The target was ribonuclease H from Thalassospira, a member of the enzyme family that cuts the RNA strand of RNA–DNA hybrids.

Target sequence: MLTENQPVTIHTGAACRGNPGPGGWSAILRKGAREKIITGFESITTNQRMELTAAISGLKALKRPTHVVIITDSKSLADGITQWIETWQRNDWQNSSGNPVANTDLWKSLMVLNQTHQTLWEWVSARSGDTENNRADRHARQALLKNIR

The site centred on a helical stretch carrying the target's K75, S76, D79, W84 and W88, next to a polar loop running through N95, S96 and S97. The starting design was a 69-residue minibinder that met this surface mainly with its beta strands.

Starting binder sequence: QDIDFKIVKVNDKDDENTYFLTVKTKDGEIKSAMLDGNYLELPDGKVYSLSSIGYTFEEVKELYEKSKQ

Computed backbone of the complex, before any changes:
Amino acid sequence: MLTENQPVTIHTGAACRGNPGPGGWSAILRKGAREKIITGFESITTNQRMELTAAISGLKALKRPTHVVIITDSKSLADGITQWIETWQRNDWQNSSGNPVANTDLWKSLMVLNQTHQTLWEWVSARSGDTENNRADRHARQALLKNIR
Amino acid sequence: QDIDFKIVKVNDKDDENTYFLTVKTKDGEIKSAMLDGNYLELPDGKVYSLSSIGYTFEEVKELYEKSKQ
Repeated sequence: MLTENQPVTIHTGAACRGNPGPGGWSAILRKGAREKIITGFESITTNQRMELTAAISGLKALKRPTHVVIITDSKSLADGITQWIETWQRNDWQNSSGNPVANTDLWKSLMVLNQTHQTLWEWVSARSGDTENNRADRHARQALLKNIR
Repeated sequence: QDIDFKIVKVNDKDDENTYFLTVKTKDGEIKSAMLDGNYLELPDGKVYSLSSIGYTFEEVKELYEKSKQ
């Protein structure tokens, strides 16, 4: 069977005012000419949690196992899912000090989604001028700003 | 003793004592690292004391705060 070979792309964005503080997130899903933008807000959160939530929410929007490229300007998100997951699992989600890895609840959710889909993770510098990364950042900031008072 | 890491960037703060870092080795290799208190861990599981690489926890905290400006 020949299906469309274009992967879905997901650009993630996050913004947080304080750490902890109110935060917004975004995921922009694209396949060919089609696009879907998802955003959200949490009143007390961190930037790391918003980065994770953006990726999780974007992947959850896929109805079936999908070939997907996730593009993020968060080095910790990209490194976490591609380099740290195995070590965390091996150590029962504890760091070398014996403390729980922060945001383990979200990392576990992301790991399951990452295993469900055929994923490729790409890091881009926030300064790269990547148009879709800039759009994702703007949507995350807008979600944050329209919801804080 | 011969461990020579430079902190290139403090990428994220996970909680009061935990940071994601980018470090550079003497050979120029860029690596992900996690700091928890006085201990720095690499993804392969190797652990170093922060002082053995020439930093204090307070210096890392200051670098993070400075990067936010």

Every structure and outcome here was computed, with a prediction rather than an assay deciding each verdict. Each candidate was made from the best design so far, the baseline, and compared with it.

The first candidate changed P to A at position 43, in a binder loop. The proline rested against target Q83 and W84, and its backbone hydrogen bonded to target T87. Introducing alanine decreased the predicted affinity, and the binder could no longer be placed reliably. The proline ring probably supplied both a packing surface and a stiffly shaped loop.

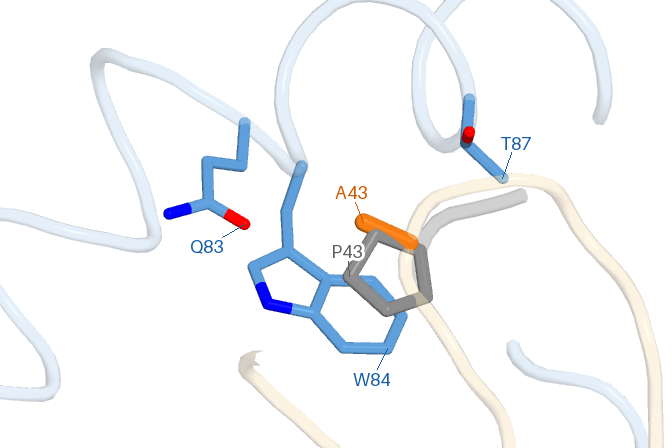
P to A at position 43 beside target Q83, W84 and T87, with the old side chain gray, the new one orange and target residues blue. In every panel, a dashed line is a polar contact in that particular model; the text follows the consensus of the predictions, so the two can differ.

Next came V to T at position 47, on the fifth strand, where valine only grazed target S96. With this substitution, affinity was expected to stay about the same, and the baseline was kept. Threonine grazed the same serine, suggesting that a similarly shaped but more polar side chain mattered little at this fringe of the interface.

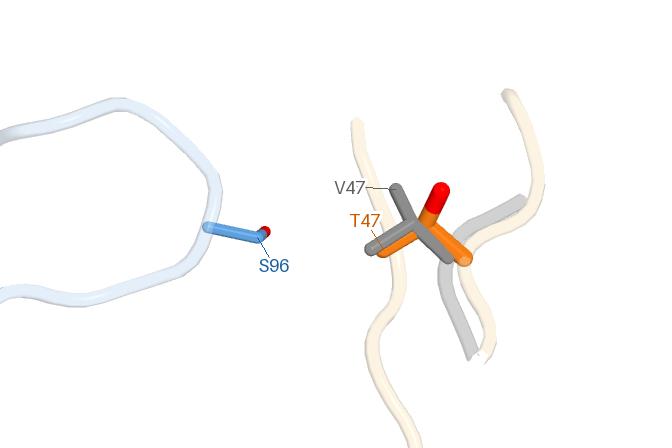
V to T at position 47, with target S96.

On the fourth strand, a candidate changed E to Q at position 41. The glutamate lay against target W84 and S96 and hydrogen bonded to the backbone of that serine. Calculations indicated that glutamine favored complex formation, and it entered the baseline. It kept both packing contacts but lost the hydrogen bond, while binder D36 gained one to the backbone of target S97. The benefit may have come from this adjusted fit against the target loop.

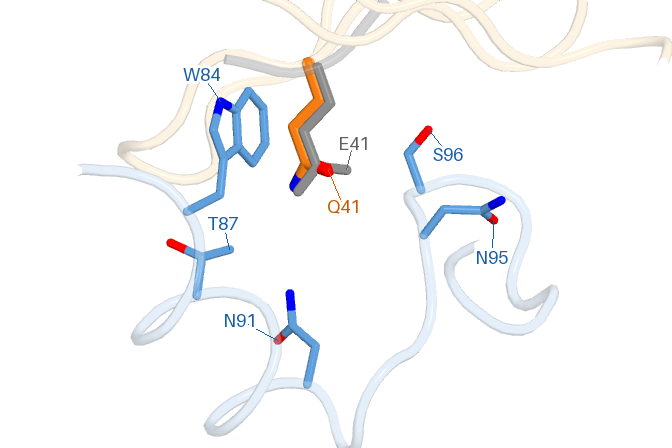
E to Q at position 41, with target W84, T87, N91, N95 and S96.

The following candidate changed N to F at position 11, a first-strand residue that leaned on target K75. Introducing phenylalanine sharply decreased the predicted affinity. No dependable model of the complex emerged, but a large aromatic ring may have been hard to accommodate in place of a small polar amide.

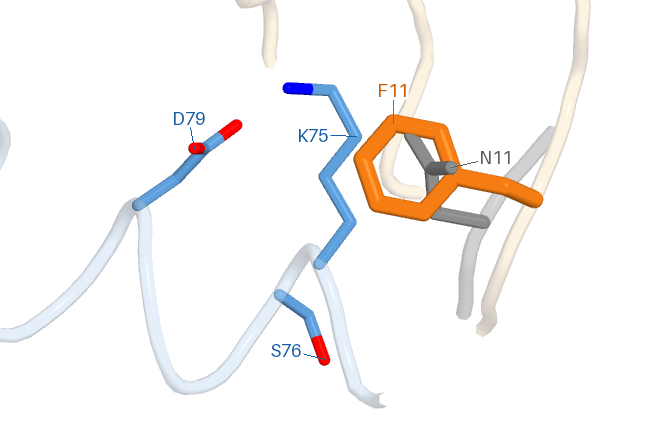
N to F at position 11, with target K75, S76 and D79.

Then came D to T at position 36, on the third strand. The aspartate sat against target N95 and hydrogen bonded to it and to target S97, including the serine's backbone. With threonine, affinity was expected to fall steeply, and the binder's placement became uncertain. A neutral, branched side chain probably could not reproduce the carboxylate's hydrogen bonds.

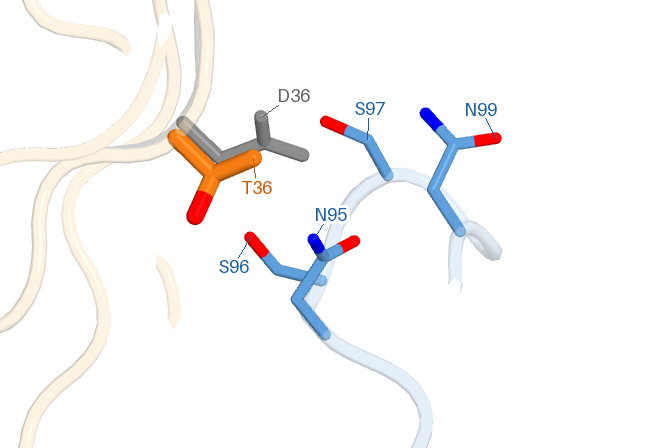
D to T at position 36, with target N95, S96, S97 and N99.

Another candidate changed N to L at position 11, replacing the asparagine next to target K75. Calculations indicated that leucine disfavored complex formation. It still touched the lysine, and binder T22 now did too, so lost contacts did not explain the result. A hydrophobic side chain may simply have suited this charged neighbour less well.

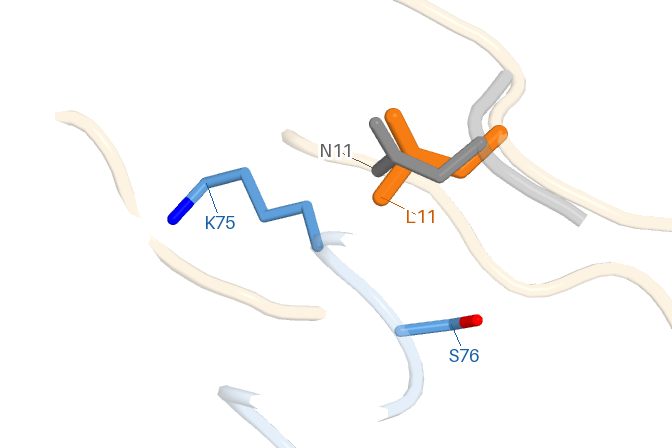
N to L at position 11, with target K75 and S76.

The substitution of A to G at position 33 removed a third-strand methyl group from a residue that just brushed target W84. Introducing glycine lowered the modelled affinity. The faint contact remained, but binder D36 lost its hydrogen bond to the backbone of target S97. Glycine tends to loosen beta strands, which could have unsettled the aspartate farther along.

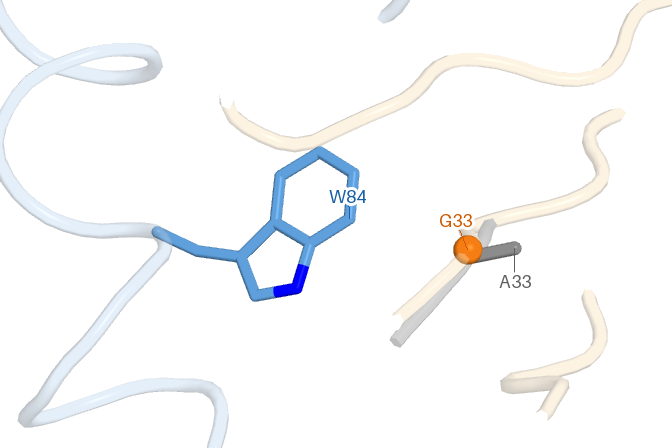
A to G at position 33, with target W84.

One residue along, a candidate changed M to W at position 34, where methionine nestled against target W84 and W88. With tryptophan, affinity was expected to drop a long way. The prediction settled on no clear arrangement, perhaps because a rigid double ring could not fit where a flexible chain had lain.

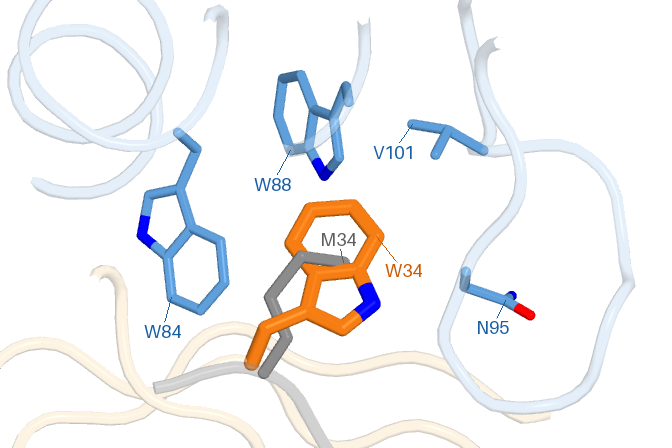
M to W at position 34, with target W84, W88, N95 and V101.

Next was D to Q at position 36, replacing the aspartate that hydrogen bonded to target N95 and S97. Calculations indicated that glutamine strongly disfavored complex formation, and they gave no trustworthy placement. Glutamine can form hydrogen bonds, but its extra length and missing charge probably made it a poor match for this loop.

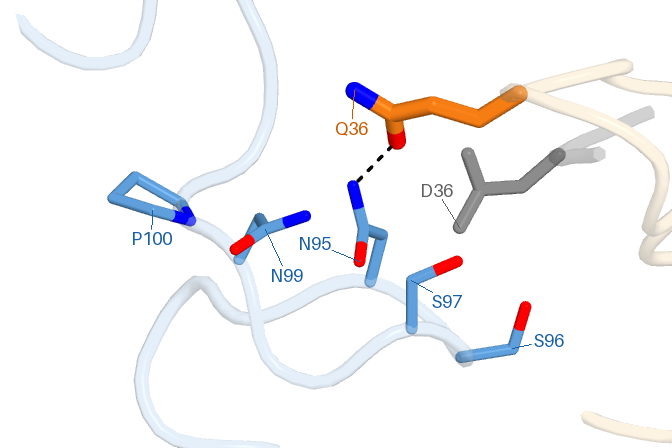
D to Q at position 36, with target N95, S96, S97, N99 and P100.

A double substitution combined D to P at position 12 with Y to L at position 39. The first-strand aspartate touched and hydrogen bonded to target S76, while the fourth-strand tyrosine skimmed target S96 and S97. Introducing the pair greatly decreased the predicted affinity and left the binding geometry unresolved. Proline was a plausible cause, since it disrupts strands and has no polar side chain, but neither substitution was tried alone.

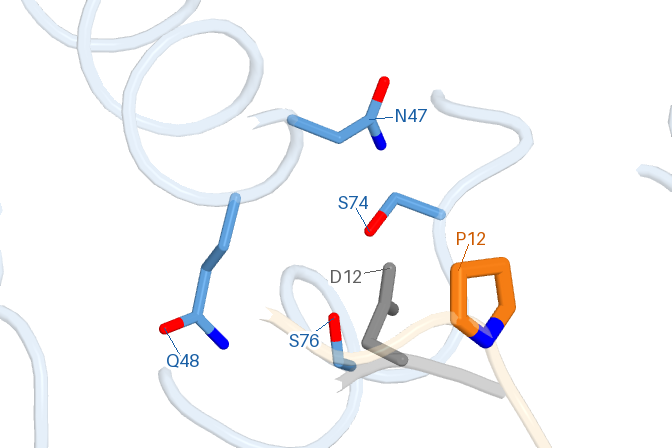
D to P at position 12, with target N47, Q48, S74 and S76.

Another pair joined N to L at position 11 with D to N at position 14, both on the first strand. The asparagine contacted target K75, and the aspartate hydrogen bonded to target Q48 and rested on target A102. With both changes, affinity was expected to decrease. The new residues kept those contacts, although binder Q41 lost its packing against target S96. Leucine alone had already been unfavorable, so the part played by position 14 remained unclear.

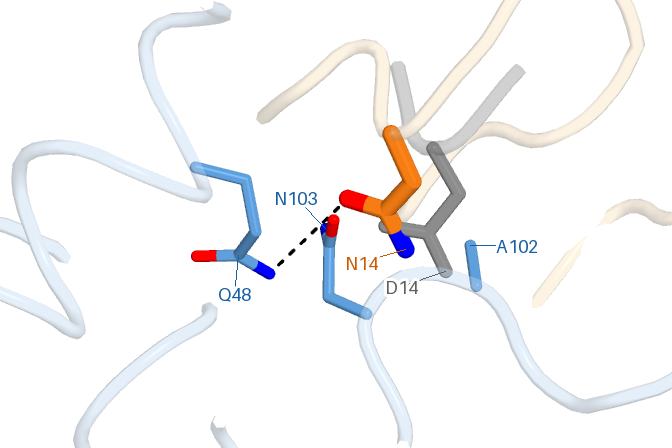
D to N at position 14, with target Q48, A102 and N103.

The next candidate paired K to E at position 24 with M to R at position 34. The lysine, on the second strand, had no lasting contact with the target, while the methionine lay against target W84 and W88. Calculations indicated that the pair strongly favored complex formation, and both substitutions were carried into the baseline.

Arginine kept the contacts with both tryptophans and added a hydrogen bond to target N95. Binder D36 traded its own bond to N95 for bonds to target S96, binder F20 gained contact with target G80, and binder Q41 came off target S96. Arginine probably suited the spot because its long chain and flat, positive tip can lie against aromatic rings while also donating hydrogen bonds. The new E24 still made no consistent contact, though this candidate alone could not divide the credit.

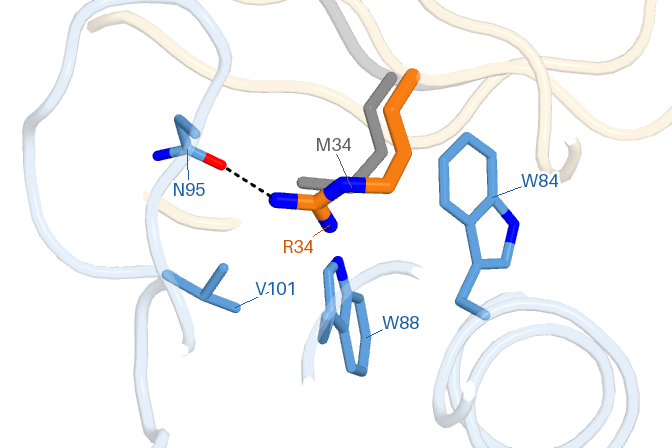
M to R at position 34, with target W84, W88, N95 and V101.

On this baseline came D to S at position 36. The aspartate now rested on target N95 and hydrogen bonded to the side chains and backbone of target S96 and S97. Introducing serine sharply decreased the predicted affinity. It still touched N95, but its only hydrogen bond ran from its own backbone to S97, and binder R34 lost its bond to target N95. Binder Y39, Q41 and V47 picked up contacts with target S96, apparently too little to replace the network around the carboxylate.

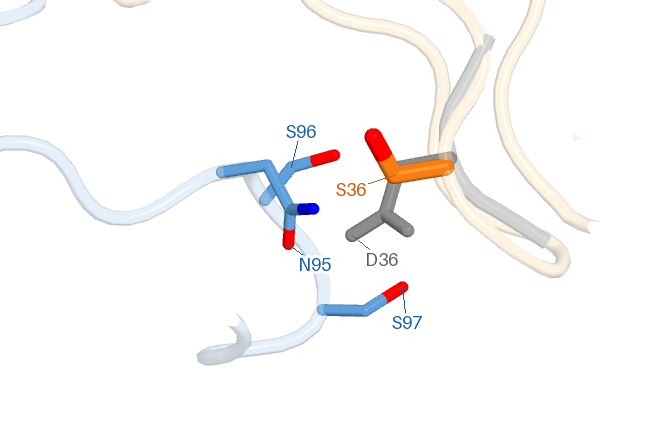
D to S at position 36, with target N95, S96 and S97.

A further candidate changed R to M at position 34 while keeping binder E24. The arginine had touched target W84 and W88 and hydrogen bonded to target N95. With methionine back, affinity was expected to fall steeply. The tryptophan contacts survived, but the N95 bond disappeared, as did binder F20's contact with target G80 and binder D36's bond to the backbone of target S96. This pointed to arginine as the main source of the earlier pair's gain.

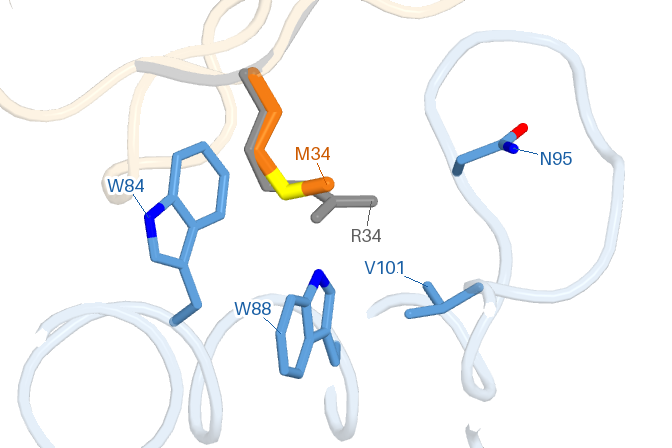
R to M at position 34, with target W84, W88, N95 and V101.

Then came N to D at position 11, placing a negative charge where asparagine met target K75. Calculations indicated that aspartate disfavored complex formation. It touched the lysine as before, with no salt bridge appearing, and the contacts offered no explanation for the decline.

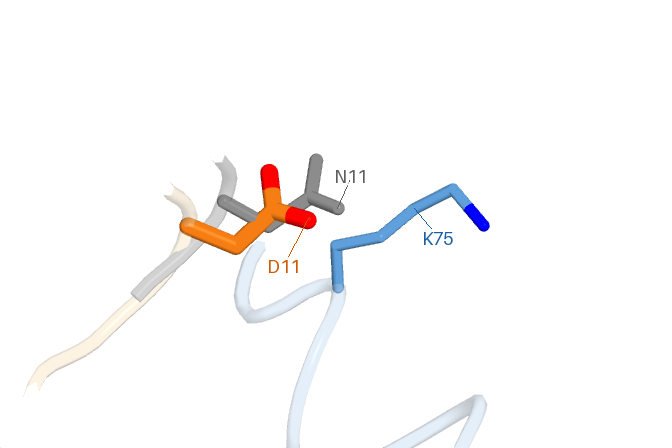
N to D at position 11, with target K75.

The substitution of N to M at position 11 put a longer, flexible chain at the same contact with target K75. Introducing methionine greatly reduced the modelled affinity, and no convincing complex was obtained. Since phenylalanine, leucine and aspartate had also lost ground, the position seemed to prefer a side chain that was at once small, polar and neutral.

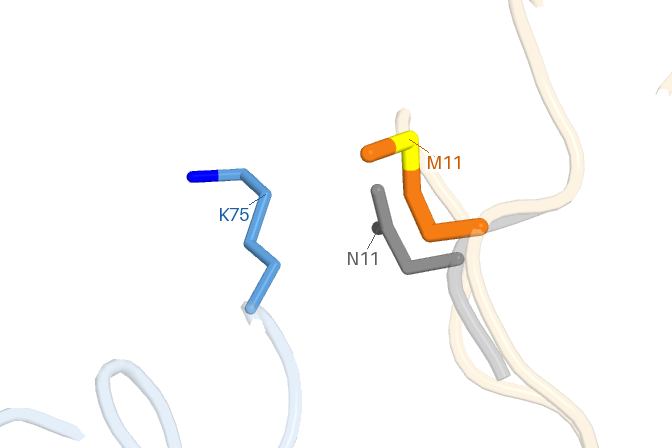
N to M at position 11, with target K75.

Another candidate changed Q to E at position 41, restoring the starting residue where glutamine now contacted only target W84. With glutamate, affinity was expected to increase, and this became the baseline. It touched target W84 and S96 and hydrogen bonded to both the side chain and backbone of that serine. Binder D36 gave up its bond to the same serine's side chain, while binder Y39 settled against target S96 and binder D14 against target Q48. The preference at position 41 had therefore reversed, possibly because R34 in the binder had changed how the target loop was held.

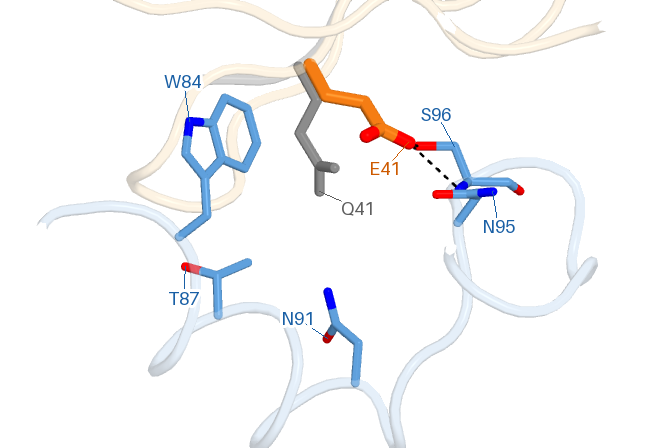
Q to E at position 41, with target W84, T87, N91, N95 and S96.

On the second strand, a candidate changed F to Y at position 20. The phenylalanine was tucked among target S76, G80, W84, W88 and W107. Calculations indicated that tyrosine strongly disfavored complex formation, leaving the binder without a well-defined position. This largely aromatic pocket probably lacked either room or a hydrogen bonding partner for the added hydroxyl.

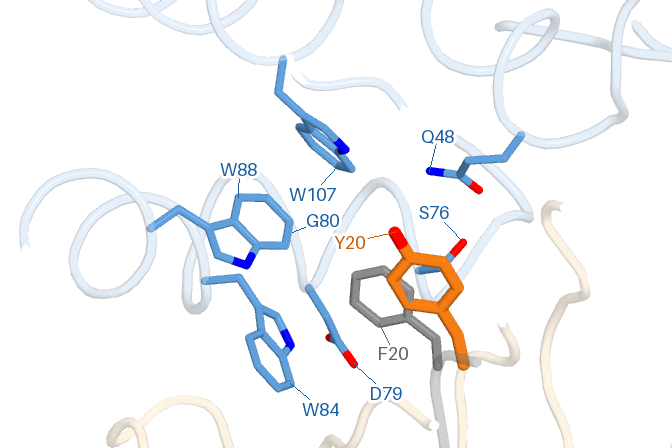
F to Y at position 20, with target residues including S76, G80, W84, W88 and W107.

The best design was the one with glutamate restored at position 41. It differed from the start only by K to E at position 24 and M to R at position 34, yet it was predicted to bind far better, with a confidently modelled interface.

Final binder sequence: QDIDFKIVKVNDKDDENTYFLTVETKDGEIKSARLDGNYLELPDGKVYSLSSIGYTFEEVKELYEKSKQ

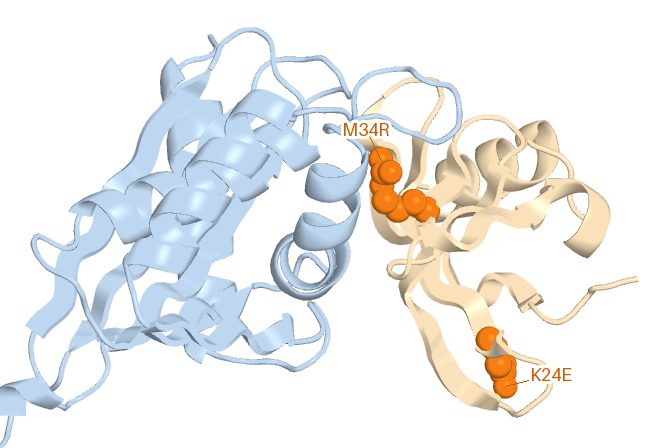
The whole final complex, with the target pale blue, the binder pale orange and side chains that differ from the start as orange spheres.

Overall, the predictions favored a binder that covered the target's tryptophans while hydrogen bonding to the neighbouring loop. On the aromatic side, that meant phenylalanine at binder position 20, proline at 43 and arginine at 34, which linked target W84 and W88 to target N95. Along the loop, they favored a short carboxylate at binder position 36 and, once the arginine was present, glutamate at 41. Asparagine remained the preferred residue at position 11, whereas peripheral position 47 tolerated threonine.

The predictions argued against a hydroxyl on the binder's ring at 20, a bulky aromatic at 34, neutral replacements at 36, hydrophobic or acidic residues at 11, and glycine in the strand at 33. They also suggested revisiting a position after the nearby interface changes, since the better choice at 41 depended on the rest of the binder.